# Antibody recognition of the quinol monooxygenase YgiN

The target was the quinol monooxygenase YgiN from Bacillales.

Target sequence: MIIIHAYLTVNPSQREEFLEKAKRVVTGTQAEAGNISYQLYEDAEQPNTFVILEKWQDQAAVAHHQQTAHFIQFNQDAAGLLAGPAQVEFYHVADNK

Starting antibody Fv, each chain numbered sequentially: VH: QVQLVQSGAEVKKPGSSVKVSCKASGGSVRNLTASWVRQAPGQGLEWMGWITGYYKNTNYAQKFQGRVIITADESSNTAYMELNSLKSEDTAVYYCAKYPSRRKRRKKPGNQNALGIWGQGTMVTVSS VL: DIVLTQTPLSLPVSLGDQASISCRSSQSLLKSDGNDNLHWYLQKPGQSPKLLIYKASNRASGVPDRFSGSGSGTDFTLKISRVEAEDLGVYFCSQMKNPRDLTFGAGTKLELK

Predicted structure:
Amino acid sequence: MIIIHAYLTVNPSQREEFLEKAKRVVTGTQAEAGNISYQLYEDAEQPNTFVILEKWQDQAAVAHHQQTAHFIQFNQDAAGLLAGPAQVEFYHVADNK
Amino acid sequence: QVQLVQSGAEVKKPGSSVKVSCKASGGSVRNLTASWVRQAPGQGLEWMGWITGYYKNTNYAQKFQGRVIITADESSNTAYMELNSLKSEDTAVYYCAKYPSRRKRRKKPGNQNALGIWGQGTMVTVSS
Amino acid sequence: DIVLTQTPLSLPVSLGDQASISCRSSQSLLKSDGNDNLHWYLQKPGQSPKLLIYKASNRASGVPDRFSGSGSGTDFTLKISRVEAEDLGVYFCSQMKNPRDLTFGAGTKLELK
Repeated sequence: MIIIHAYLTVNPSQREEFLEKAKRVVTGTQAEAGNISYQLYEDAEQPNTFVILEKWQDQAAVAHHQQTAHFIQFNQDAAGLLAGPAQVEFYHVADNK
Repeated sequence: QVQLVQSGAEVKKPGSSVKVSCKASGGSVRNLTASWVRQAPGQGLEWMGWITGYYKNTNYAQKFQGRVIITADESSNTAYMELNSLKSEDTAVYYCAKYPSRRKRRKKPGNQNALGIWGQGTMVTVSS
Repeated sequence: DIVLTQTPLSLPVSLGDQASISCRSSQSLLKSDGNDNLHWYLQKPGQSPKLLIYKASNRASGVPDRFSGSGSGTDFTLKISRVEAEDLGVYFCSQMKNPRDLTFGAGTKLELK
């Protein structure tokens, strides 16, 4: 199982556009067969600081995700909405049970 | 700790291309957002572009748009910068540098927009 | 493009002196998170640049407390309370308020008189 934390800091004036675009990538990603979970969260103490918490079956599922239209479209749409580069963390987790 | 190790010095003729490598150690290139910065002899620093290793999205400085190609290869754990149509003005040291990883335990502001770790530099000399 | 203007371009000092370096931005570097997107680097002779100060006033890990950054908006200052030999080199300010616009100041060379 692969866990990904994707940290996204958004310009406040572009918050609503970001949330609209993020909703589309979340919906598309949750339909992928190899996706276990995919949700957007916001830091309760730092407005417009978001994380996408992702769980994937394996590396092949992540590689497939990177080639999807909704992933590519989100990265194109979000490029002008972020206050800086995305910060991504990867974790390899042994299966529970 | 992530370290960035760059390829060796190169001498090139005008009109040719150069491809400088930046190998990550102590971490994966897919976890990086990396910038390329150059410095002509006796001159200041000039940003060329950046790439996100996971997203593989690039952003290029306007001056280099159309001449620079920045890539990342997860299998070799290496980022690359290729500069085409070289001129004598492109003689410089070329650096790769990474943005720092986010730290949950720190109460200070993050330094996500600062270049925290730099490669050793690659001298590229363009002469006829 | 946001232009950063450093003054002075050369700063001759004696060891033990206080040093002060200015960076002025053509636009405000204040971000919506309340932080100024202004950073300071030191490039020692024959070395790569090293991050000293991020977001105007925060010392990077391992940076001595004789280095301090201040300022906001368009006017920023780096101070060295007592210059040591290891502090000699070129100091650069930088900004990335817009992720597609990373720029550097021209640099300030801190050198012995």

All structures and binding effects described here were predicted from computer models, not measured.

## 1. Heavy Y54→R/S101→E/R102→P

In the starting design, heavy Y54 in CDR-H2 lay against target V62, Q66, F71, V88 and F90, its backbone hydrogen-bonded to Q66. In CDR-H3, S101 grazed target Q87 and R102 hydrogen-bonded to target Y7. The mutant was a poorer predicted binder, so the starting design remained the incumbent. It could not be placed reliably on the target. Arginine may suit the largely nonpolar patch poorly, and proline cannot donate a hydrogen bond, but neither effect was isolated.

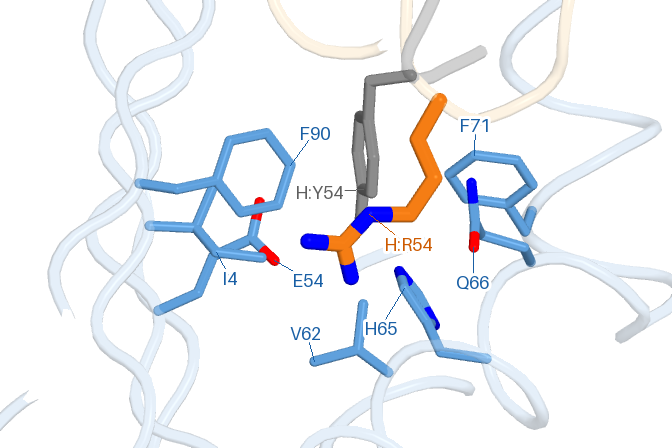
Heavy Y54→R overlaid on the earlier pose near target V62, Q66, F71 and F90, with the old side chain gray, the new orange and the target blue. Each close-up shows one of several predicted models, with close polar atoms joined by dashes; only those that persist from model to model count as bonds in the text.

## 2. Heavy R30→N/T33→A and light S32→A

In CDR-H1, heavy R30 touched target F90 and hydrogen-bonded to Q59 and H92, while heavy T33 touched target P85 and bonded to the A86 backbone. Light S32 brushed target P12. Predicted affinity was essentially unchanged, and the incumbent stayed. The new residues kept the contacts with F90, P85 and P12 but lost the hydrogen bonds, suggesting that these bonds added little or that their loss was offset.

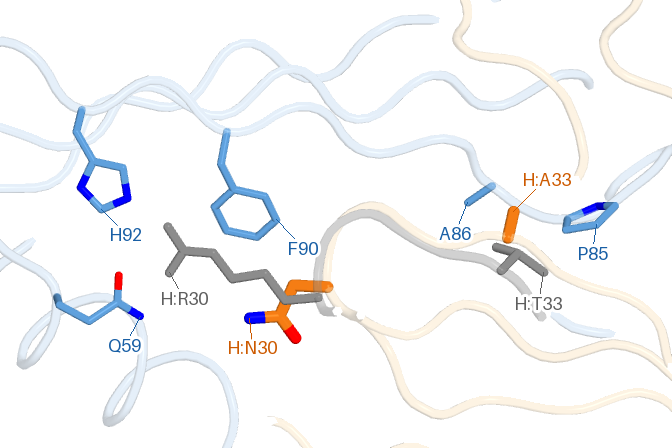
Heavy R30→N/T33→A beside target Q59, P85, A86, F90 and H92.

## 3. Heavy T33→S/Y54→W

These substitutions replaced heavy T33, bonded to the target's A86 backbone, and heavy Y54, which lay between helix residues V62, Q66 and F71 and strand residues V88 and F90. The mutant outperformed the incumbent in silico and succeeded it. Heavy S33 preserved threonine's contacts, while W54 gave up the Q66 hydrogen bond but also reached target I4 and H65. Heavy T52 gained a bond to the A86 backbone. Broader nonpolar burial or this added bond may have helped, though neither substitution can be credited alone.

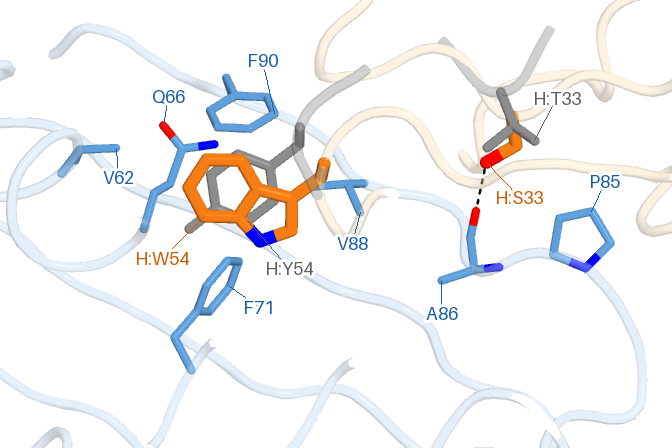
Heavy T33→S/Y54→W among target V62, Q66, F71, P85, A86, V88 and F90.

## 4. Heavy W54→Y/P100→Q/N113→H

Heavy W54 covered the patch around target F71 and F90. In CDR-H3, the P100 backbone hydrogen-bonded to target Q87, and N113 skimmed the target's A83–P85 loop. Predicted affinity rose, and all three substitutions were carried forward. Heavy Y54 recovered its Q66 bond, Q100 only grazed Q87, and H113 settled against A83 and G84. The histidine ring may have covered that loop better than asparagine. Tryptophan at position 54 was evidently dispensable, although the two aromatics were never compared alone.

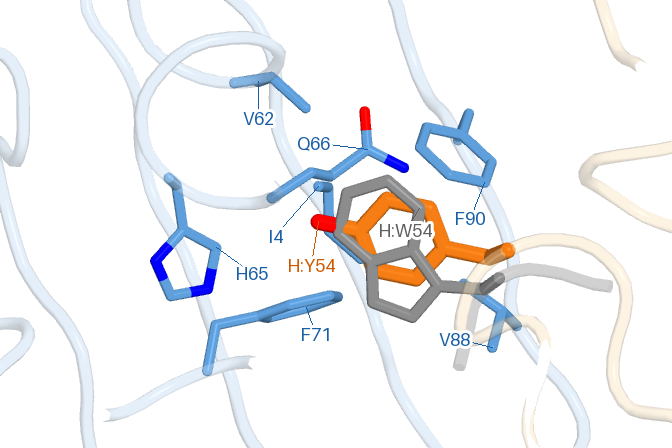
Heavy W54→Y with target I4, V62, H65, Q66, F71, V88 and F90.

## 5. Heavy Y99→F

The side chain of heavy Y99, in CDR-H3, rested on target P85. Removing its hydroxyl left predicted binding about level, and the incumbent was retained. F99 kept the contact. Nearby, light M96 gained contact with P85 and heavy T52 lost its A86 bond, among other shifts. The ring, a natural partner for proline, probably mattered more than the hydroxyl.

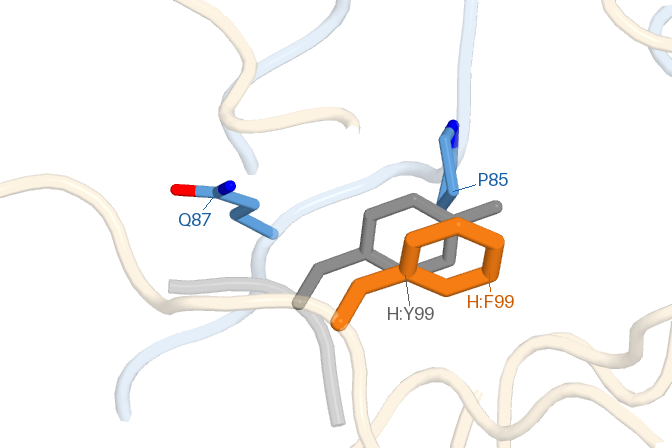
Heavy Y99→F beside target P85 and Q87.

## 6. Heavy P109→S

Heavy P109, in CDR-H3, made only glancing contact with Q46 in a target loop. The serine mutant was predicted to bind about as well as the incumbent and was not adopted. S109 hydrogen-bonded to Q46, but such a peripheral bond may gain little over bonding to water.

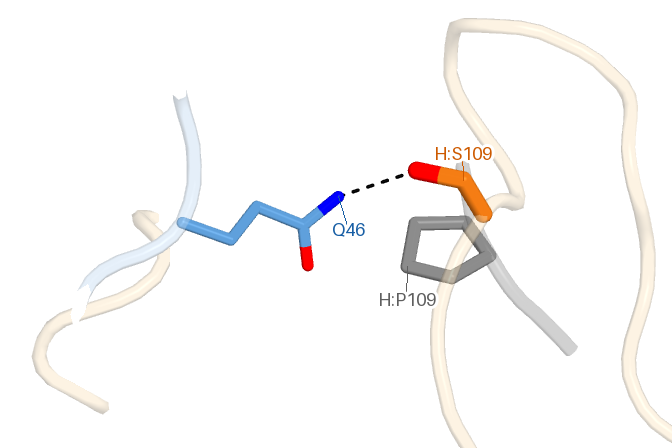
Heavy P109→S next to target Q46.

## 7. Heavy P109→I

Isoleucine next replaced the same proline at the fringe of target Q46. This substitution was predicted to impair binding and was discarded. Heavy I109 still only brushed Q46, and heavy H113 lost contact with target A83. A branched nonpolar side chain may have disturbed the loop without finding a surface to bury itself against.

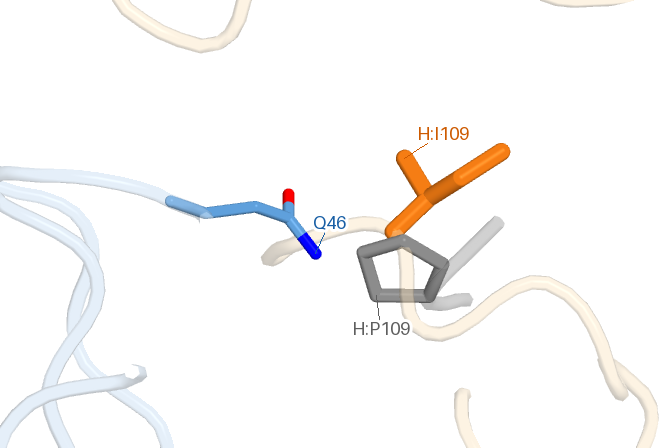
Heavy P109→I next to target Q46.

## 8. Heavy N31→W

Heavy N31, in CDR-H1, lay against target F90. With tryptophan there, the mutant underperformed in silico, and the incumbent stood. W31 reached target I4, V62, V88 and F90. Heavy Y54 gained a hydrogen bond to target E54 but lost F90, while heavy Y55 lost V88 and heavy S33 lost P85. The indole probably competed for a surface that its neighbours already served.

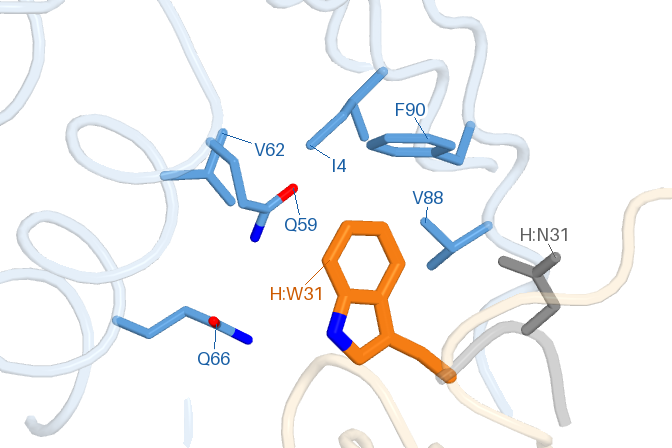
Heavy N31→W with target I4, V62, V88 and F90.

## 9. Light N98→D

Light N98, in CDR-L3, lightly touched target A83. Predicted affinity fell with aspartate, so asparagine was kept. D98 had no persistent contact with the target. Losing so faint a contact hardly explains the result, though a charge may be costly to desolvate beside this nonpolar loop.

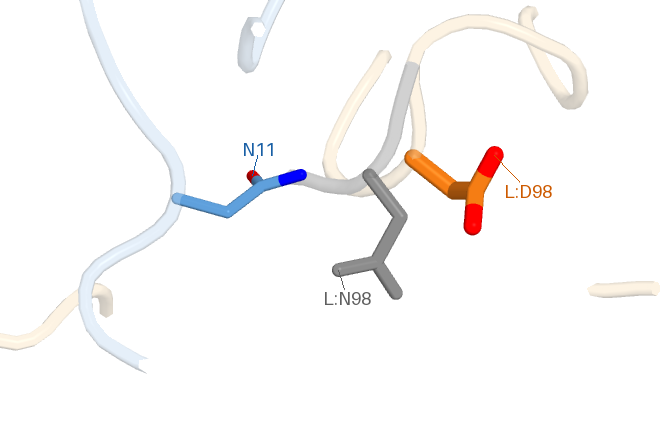
Light N98→D near target N11.

## 10. Heavy P109→Q

Glutamine was substituted for heavy P109, which still only grazed target Q46. The mutant was neither a better nor a poorer predicted binder, and proline stayed. Q109 hydrogen-bonded to Q46 through its backbone. Together with serine and isoleucine, this suggested an exposed position that tolerated polar residues without rewarding their hydrogen bonds.

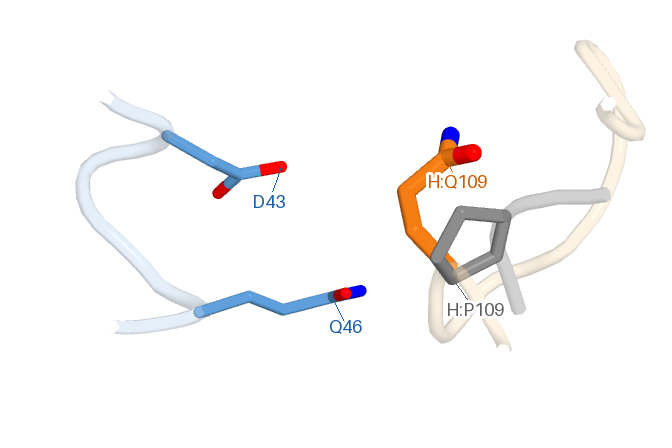
Heavy P109→Q near target D43 and Q46.

## 11. Heavy N31→T/Y99→P

Heavy N31 contacted target F90, and heavy Y99 contacted target P85. Replacing both gave a much poorer predicted binder, which was rejected. No dependable binding geometry emerged. Unlike phenylalanine, proline at position 99 removed the aromatic ring and restricted the CDR-H3 backbone. That is a plausible cause, but a contribution from threonine could not be excluded.

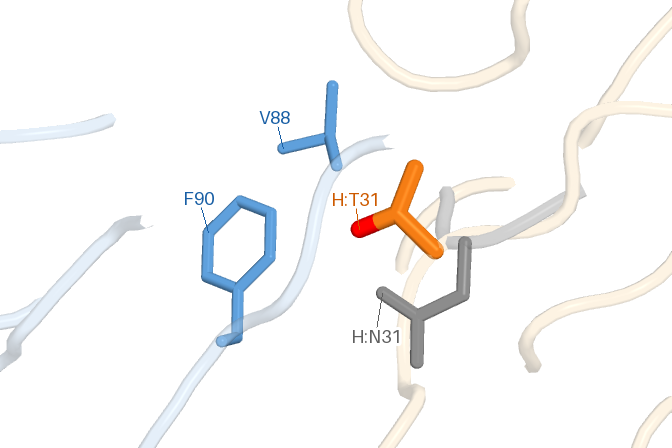
Heavy N31→T with target V88 and F90.

## 12. Heavy R30→L/N31→S/N111→L

Heavy R30 and N31 both touched target F90, and R30 also hydrogen-bonded to target Q59. Heavy N111, in CDR-H3, had no lasting partner. The mutant was predicted to bind better and became the incumbent. L30 and S31 maintained contact with F90 without the Q59 bond, while L111 lay against target strand residues Y7 and Q87. Heavy Y54 gained a bond to target E54, and the heavy R102 backbone gained one to Q87. The new leucine contact was a likely contributor, although the substitutions were not separated.

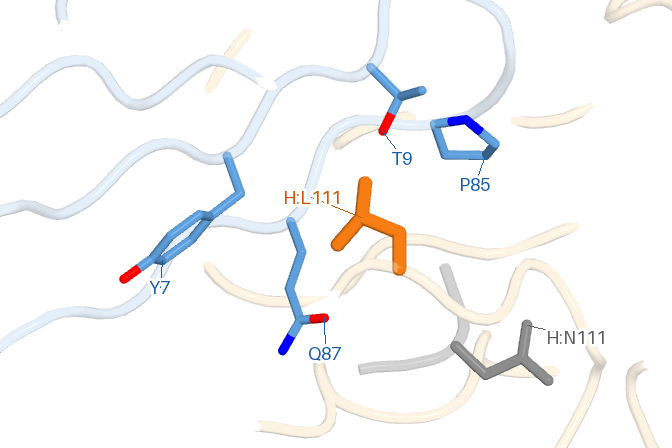
Heavy N111→L among target Y7, T9, P85 and Q87.

## 13. Heavy Y55→M

Heavy Y55, in CDR-H2, contacted target A6, L8, F71, N75, A86 and V88, with a backbone hydrogen bond to N75. Methionine was predicted to improve binding and was carried forward. M55 retained only L8, N75 and A86, while heavy H113 gained contact with target P85. The shorter contact list does not explain the gain, but a flexible nonpolar chain may have fitted between helix and strand with less strain than a rigid ring.

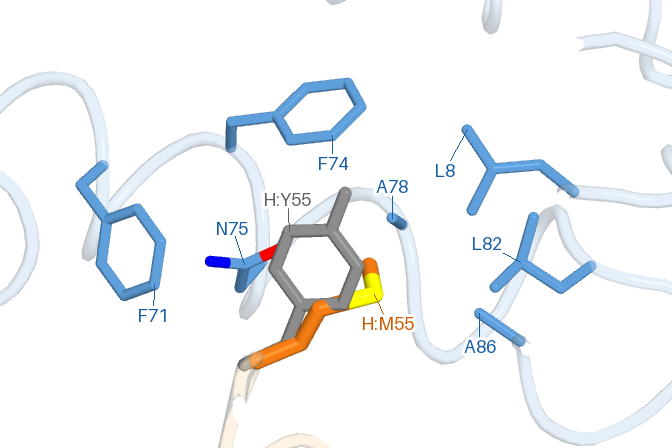
Heavy Y55→M among target L8, F71, F74, N75 and A86.

## 14. Heavy W50→T/T58→Y

In CDR-H2, heavy W50 covered target G84 and P85, and heavy T58 grazed target A79. Predicted affinity fell sharply, leaving the incumbent in place. T50 reached only P85, Y58 found no stable partner, and heavy H113 lost its hydrogen bond to the P85 backbone. New contacts elsewhere in CDR-H2 did not compensate. Loss of the broad indole over the target loop probably mattered, though it was not tested alone.

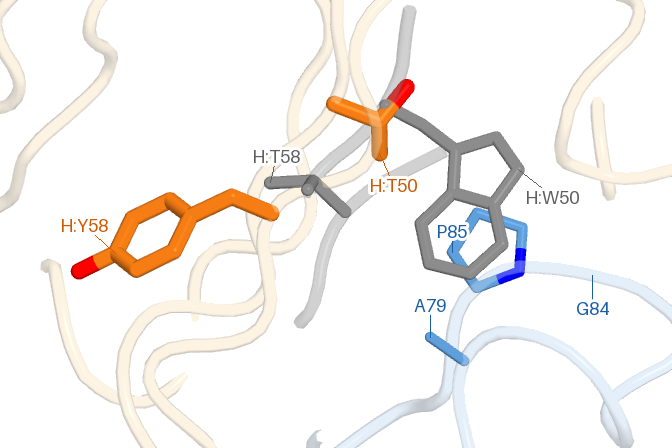
Heavy W50→T/T58→Y with target A79, G84 and P85.

## 15. Heavy S33→M/I51→W/T52→V

Heavy S33 and T52 both hydrogen-bonded to the target's A86 backbone, while heavy I51 brushed P85. The mutant was predicted to bind far worse and was not kept. M33 touched A86 and Q87, and V52 touched P85 and A86, but both bonds were gone. W51 made no sustained contact, and heavy L30 lost target F90. Since mutants 2 and 5 had each tolerated losing one A86 bond, losing both, adding bulk, or the combination may have been responsible.

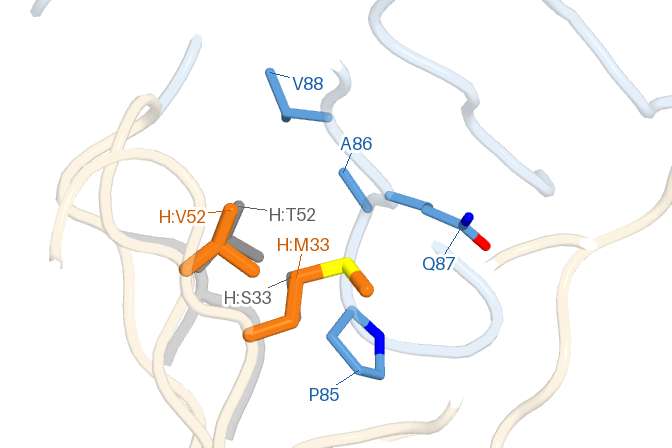
Heavy S33→M/T52→V beside target P85, A86, Q87 and V88.

## The final design

Mutant 13 was the best overall, a far better predicted binder than the starting design, with a confidently modelled interface. It carried heavy R30→L/N31→S/T33→S/Y55→M/P100→Q/N111→L/N113→H and an unchanged light chain.

Final sequence: VH: QVQLVQSGAEVKKPGSSVKVSCKASGGSVLSLSASWVRQAPGQGLEWMGWITGYMKNTNYAQKFQGRVIITADESSNTAYMELNSLKSEDTAVYYCAKYQSRRKRRKKPGLQHALGIWGQGTMVTVSS VL: DIVLTQTPLSLPVSLGDQASISCRSSQSLLKSDGNDNLHWYLQKPGQSPKLLIYKASNRASGVPDRFSGSGSGTDFTLKISRVEAEDLGVYFCSQMKNPRDLTFGAGTKLELK

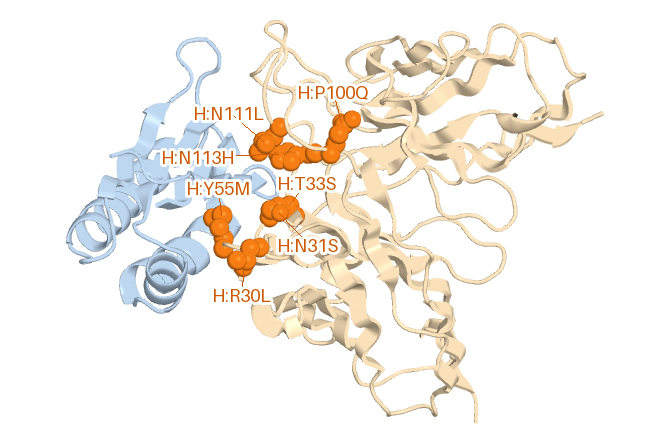
The final complex, with the target pale blue, the binder pale orange and the side chains that differ from the start as orange spheres.

## What YgiN asks of a binder

The predictions favor a heavy-chain interface centred on the target's A83–F90 segment and the adjoining helices. Heavy position 54 suits an aromatic against target F71, V88 and F90, and position 55 favors methionine over tyrosine beside L8 and N75. Rings at heavy 50, 99 and 113 cover target G84 and P85, with light P99 against A83. Small hydroxyl residues at heavy 33 and 52 bond to the A86 backbone.

Further out, the favored design has leucine at heavy 30 against target F90, a small residue at 31, and leucine at 111 against Y7 and Q87. Heavy R102 bonds to Y7 and Q87 and forms a salt bridge with E89. Most of these preferences were inferred from contacts and grouped substitutions.

The predictions disfavor tryptophan at heavy 31, isoleucine at heavy 109 and aspartate at light 98. They also argue against combinations that remove the rings at heavy 50, 54 or 99, put proline at 99 or 102, or replace both hydroxyls facing target A86 with nonpolar groups.